User: The target is a two-component response regulator from Cytophagales.

Target sequence: MKKLNSILLVDDDAICSWINRVMLEEMKVAQTVACINDGKSAIEYLQNGCCNPDATPNACPDLIFLDLNMPGVDGFEVLEKLRETKGCESFSAEKIVVLTTSMHQKDLEKANNYNVYGYLIKPLTEAKINGILEGFMERLQQKNSEQKEKPNNTLPPDRHSTDRPAGAVNPLKENKLK

Starting minibinder: SNFSDAQLESMAKQLLKRSSRKEIVEMANAVAKVPLSEERRQQLIKLAEKLEAAIPKSDKVFRRNLKNFLRALNEKHQ

All structures here are modelled, and every effect on binding is predicted from them rather than measured.

In which direction does the binder change L15→R shift affinity for the target?

Reply: Downward; predicted affinity drops sharply. Binder L15, in helix 1, rests against target I15, and with arginine there the model finds no reliable bound arrangement. A long, charged side chain is probably a poor partner for that hydrophobic residue.

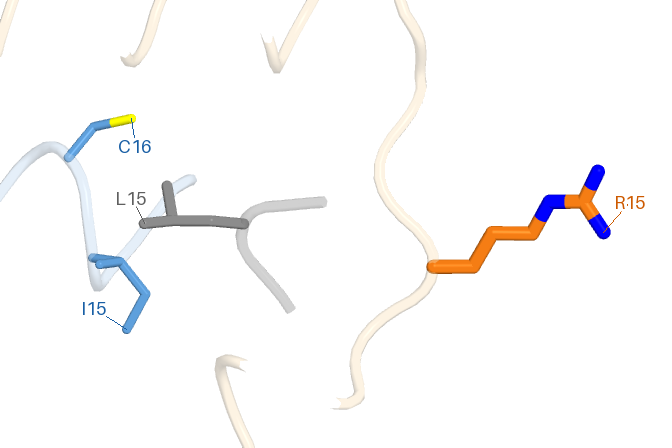
L15→R overlaid on the earlier pose near target I15 and C16, with the old side chain gray, the new one orange and target residues blue. These views use one predicted model apiece and draw its polar contacts as dashes; the description keeps to bonds found in a majority of the models.

User: Is binding impaired by R18→M?

Reply: Yes, it is predicted to be badly impaired. Binder R18, also in helix 1, forms a salt bridge with target D12, while the mutant has no convincing placement. Methionine may fare poorly because it puts a long, nonpolar side chain beside an acidic loop.

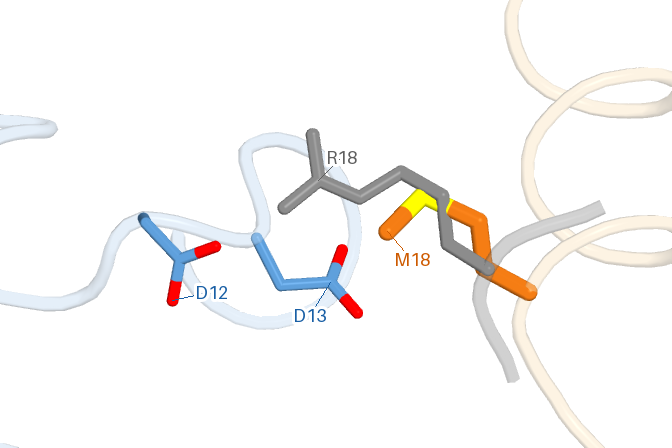
R18→M beside target D12 and D13.

User: Is the A30→K mutant a stronger or weaker binder than the running best?

Reply: Much weaker, by prediction. Binder A30 in helix 2 sits against target T125, and lysine leaves the binding mode uncertain. Alanine's methyl group likely occupies a space too tight for a long side chain.

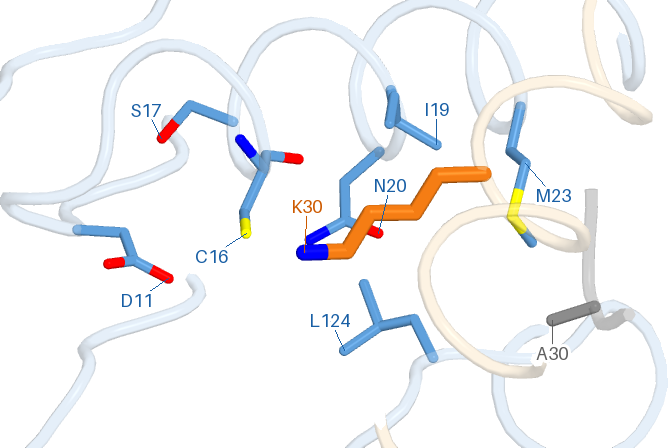
A30→K overlaid on the earlier pose, among target residues including I19, N20, M23 and L124.

User: Does V34→L weaken the interaction with the target?

Reply: Yes, it weakens the modelled interaction. V34, in a binder loop, touches target M23 and E26. Leucine keeps only M23, and binder V31 loses its own contact with that methionine, so the longer side chain may be crowding out a neighbour.

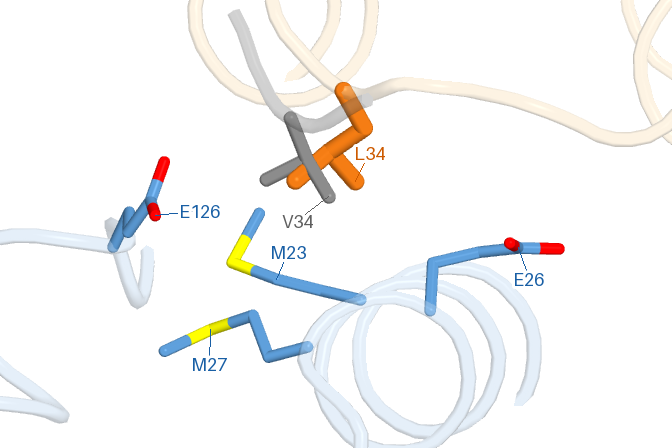
V34→L with target M23, E26, M27 and E126.

User: What's the verdict on L36→M?

Reply: Unfavourable, with far weaker binding expected. Binder loop residue L36 only grazes target V22 and E26, yet the methionine mutant cannot be placed reliably. Such light contacts don't explain so large a loss. The starting design remains the running best.

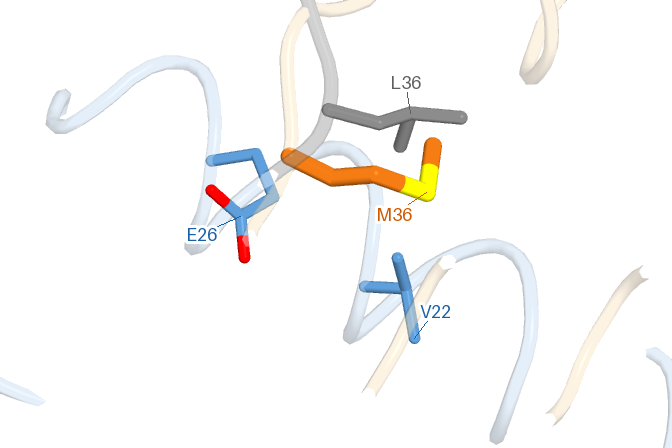
L36→M near target V22 and E26.

User: Does E26→D on the binder favour binding or disfavour it?

Reply: It favours predicted binding. This helix 2 residue lies against target P123 as either glutamate or aspartate, and elsewhere binder Q14 gains a contact with target I15. Aspartate keeps the charge with one less methylene, which may let the binder settle more snugly. E26→D is carried forward in the new running best.

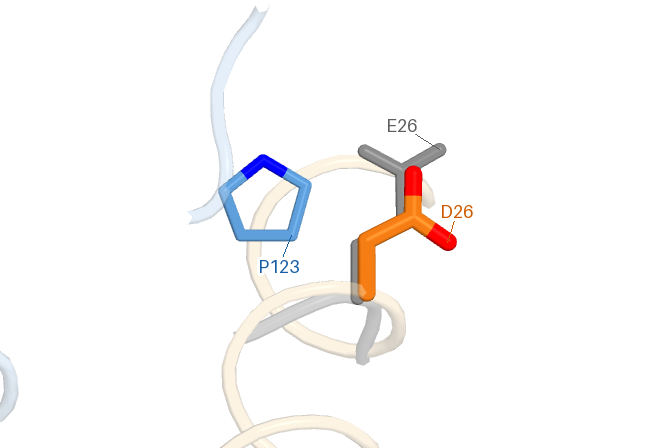
Binder E26→D next to target P123.

User: Which way does R40→L move affinity?

Reply: Downward; computed affinity falls steeply. Binder R40 in helix 3 lies along target V22, E25 and E26 and forms salt bridges with both glutamates. Leucine can offer those acids neither charge nor hydrogen bonds, a plausible reason why no dependable complex emerges.

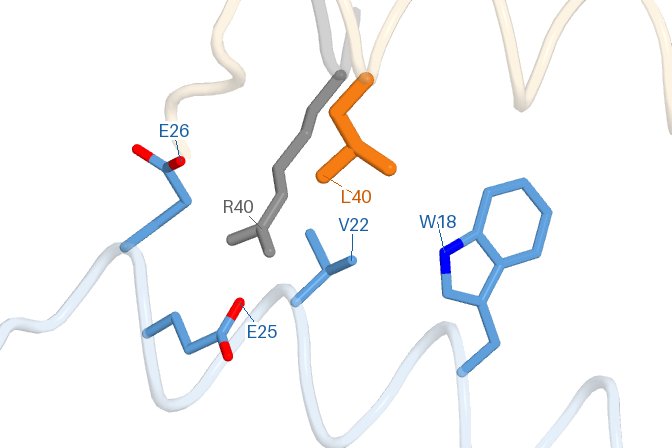
R40→L with target W18, V22, E25 and E26.

User: With D26 now in the binder, is binding impaired by L36→M?

Reply: Yes, the prediction is again severe impairment. Here both leucine and methionine touch target E26, but binder S37 loses its backbone hydrogen bond to that glutamate, and binder V34 loses contact with target M27. This suggests that L36 helps hold the loop in a shape that lets its neighbours reach the target.

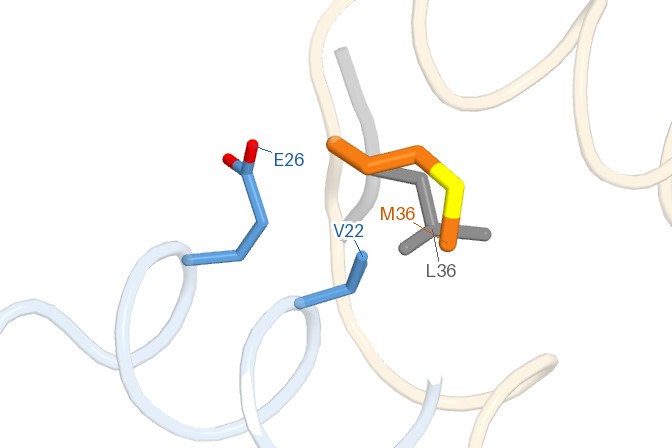
L36→M alongside target V22 and E26.

User: Does the R40→Q mutant bind more strongly or more weakly than the running best?

Reply: Far more weakly, in the prediction. Glutamine is polar but neutral, so it cannot reproduce arginine's salt bridges to target E25 and E26, and the model settles on no trustworthy pose. Polarity alone seems insufficient here.

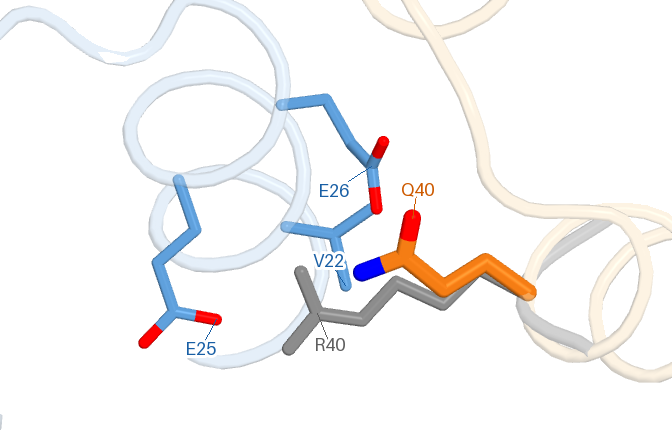
R40→Q overlaid on the earlier pose, facing target V22, E25 and E26.

User: Does L44→F weaken the interaction?

Reply: No, the modelled interaction tightens. Binder L44 in helix 3 contacts only target W18, whereas phenylalanine also reaches I19 and V22. The larger aromatic ring probably covers this hydrophobic face of the target helix more fully. Meanwhile binder A30 gains a contact with target M23, and binder V31 gives up target I19. L44→F joins E26→D in the running best.

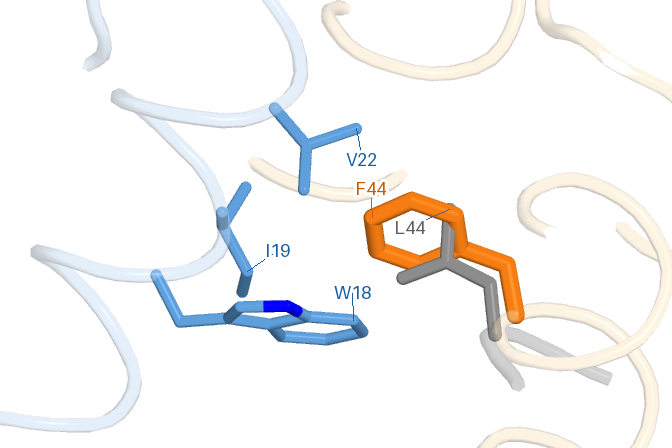
L44→F with target W18, I19 and V22.

User: What's the verdict on L15→V?

Reply: Unfavourable, with weaker predicted binding. Valine still touches target I15, but the surrounding contacts shift. Binder L8 and I24 now meet target W18 and I15 respectively, and binder E23 forms a salt bridge with target K122. Against that, binder R18 loses its bridge to target D12, and binder A30 leaves target M23. The shorter, beta-branched residue may seat helix 1 less well.

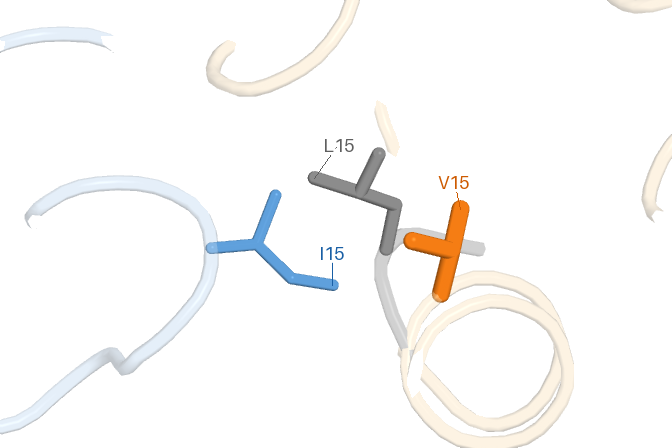
Binder L15→V beside target I15.

User: Does P35→K favour binding or disfavour it?

Reply: It favours binding, according to the prediction. Proline and lysine at this binder loop position both merely brush target E26, so the contacts don't account for the gain. A freer backbone or a positive charge near an acidic surface might contribute. The running best now carries E26→D/P35→K/L44→F.

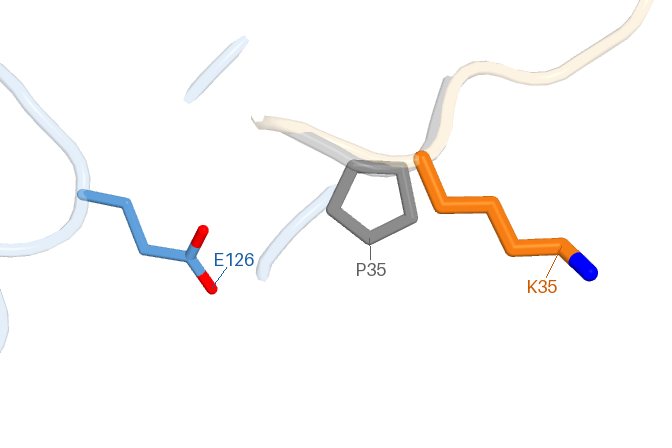
P35→K shown with target E126.

User: Predict the direction in which R40→N shifts affinity.

Reply: Neither direction; predicted affinity is about unchanged. The salt bridges to target E25 and E26 disappear, but asparagine keeps contact with target V22 and hydrogen-bonds to E26, which binder L36 now also rests against. A well-placed hydrogen bond may therefore stand in for the charge. Leucine and glutamine appear on an earlier background, though, so the comparison isn't clean. The running best keeps R40.

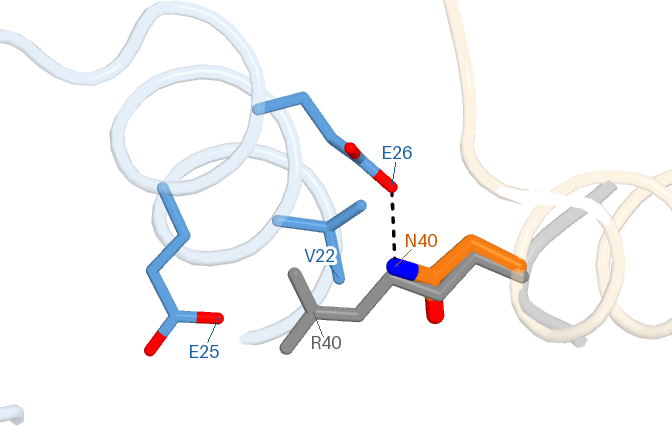
R40→N facing target V22, E25 and E26.

User: Is binding impaired by S1→D?

Reply: No, it's predicted to be preserved. S1, at the binder's N-terminus, has no lasting target contact, while aspartate makes a hydrogen bond to target W18 and a salt bridge with target R21. The cost of pinning down a flexible, water-exposed end may cancel their benefit. The change is not carried forward.

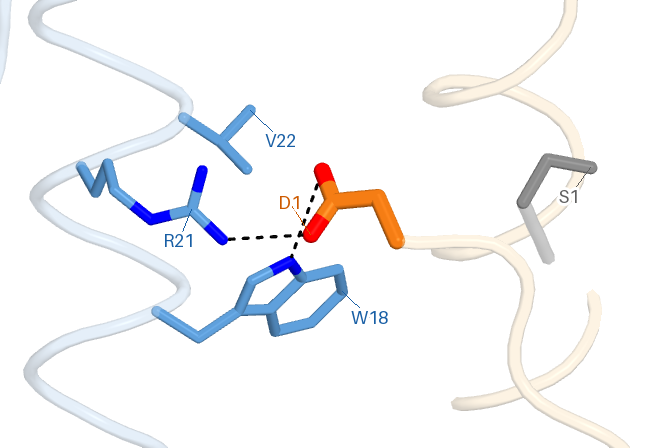
S1→D near target W18, R21 and V22, with the old binder overlaid on the new pose.

User: Is the L36→I mutant a stronger or weaker binder than the running best?

Reply: It is expected to be much weaker. Leucine only skims target V22 and E26, and isoleucine makes firmer contact with E26, so lost contact is no explanation. As with methionine, the binder loop may depend on leucine's particular shape, and isoleucine branches closer to the backbone.

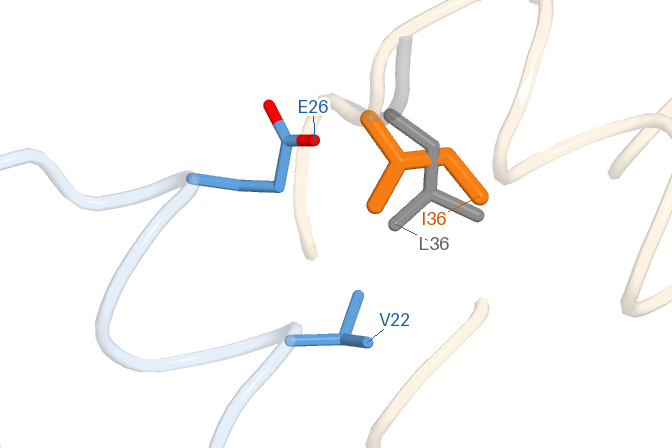
L36→I near target V22 and E26.

User: Does M27→Q on the binder weaken the interaction?

Reply: Yes, the computed interaction weakens. This helix 2 methionine rests on target C16. Glutamine instead touches target I19, N20, P123 and L124, hydrogen-bonding to N20 and the backbone of L124. Binder E23 comes against target C16 and K122, but also close to the like charge of target D11. Binder R18 loses its bridge to target D12, and binder R40 its packing against target E25. Burying a polar group and disturbing these neighbours probably costs more than the new bonds return.

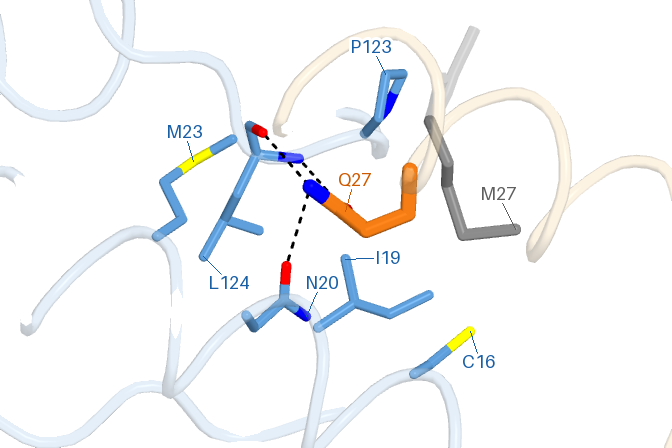
Binder M27→Q among target C16, I19, N20, M23, P123 and L124.

User: What's the verdict on R18→N?

Reply: Neutral. Predicted binding is essentially unchanged. In the running best, arginine forms salt bridges with target D12 and D13, whereas asparagine hardly reaches D13. Those bridges thus appear dispensable in this design. The trouble with methionine may lie in its nonpolar character, or in the starting design being less tolerant. R18 stays.

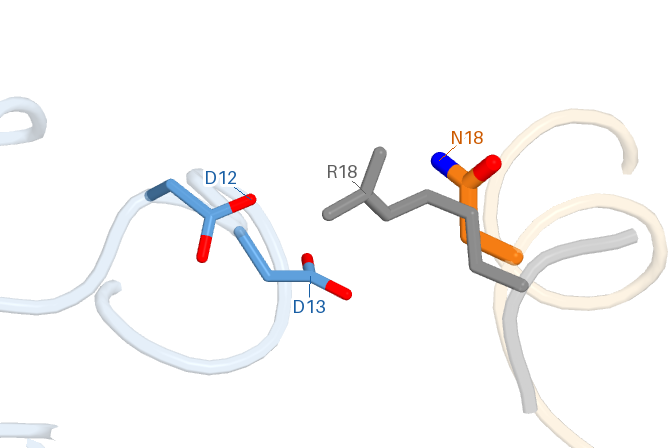
R18→N beside target D12 and D13.

User: Does A30→I favour binding or disfavour it?

Reply: It strongly disfavours predicted binding. Binder A30 nestles against target M23 and T125, and with isoleucine no credible complex is found. Since both a charged and a hydrophobic replacement fare badly, size is the likely constraint.

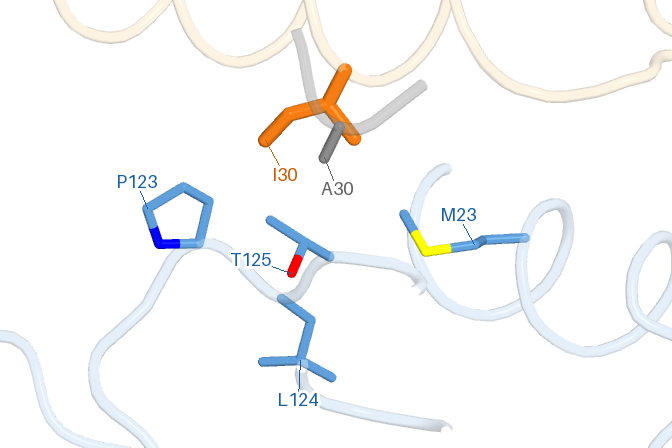
A30→I with target M23, P123, L124 and T125.

User: Which design is best overall?

Reply: The one carrying E26→D/P35→K/L44→F. It is predicted to bind far better than the starting design, and its interface is modelled with confidence.

Final sequence: SNFSDAQLESMAKQLLKRSSRKEIVDMANAVAKVKLSEERRQQFIKLAEKLEAAIPKSDKVFRRNLKNFLRALNEKHQ

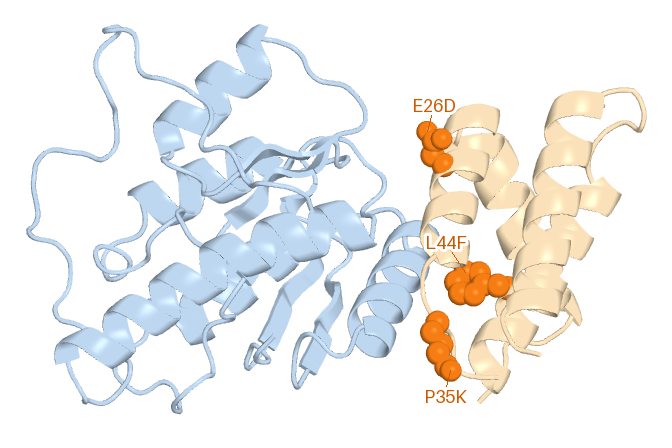
The whole final complex, with the target pale blue, the binder pale orange and the side chains of E26→D/P35→K/L44→F as orange spheres.

User: What does this target want from a binder?

Reply: The predictions favour hydrophobic cover for the target helix bearing I15, C16, W18, I19, V22 and M23. On the binder, that means an aromatic ring at 44, leucine at 15, methionine at 27, valine at 34 and a small alanine at 30. Binder F3, M11, Q14, V31 and Q43 also line this surface, though no mutant tests them.

Around that patch, the predictions favour polar partners for the target's acids. Binder S37 hydrogen-bonds to target E26, and arginine or asparagine serves at both 40, facing target E25 and E26, and 18, facing target D12 and D13. They also prefer aspartate to glutamate at binder position 26, lysine to proline at 35, and leucine at 36 despite its slight contact.

The changes they argue against are added bulk at 30 or 34, arginine or valine at 15, glutamine at 27, methionine at 18, leucine or glutamine at 40, and even conservative replacements at 36. Extra hydrogen bonds or salt bridges do not by themselves promise stronger predicted binding, especially when they come with a disturbed hydrophobic fit.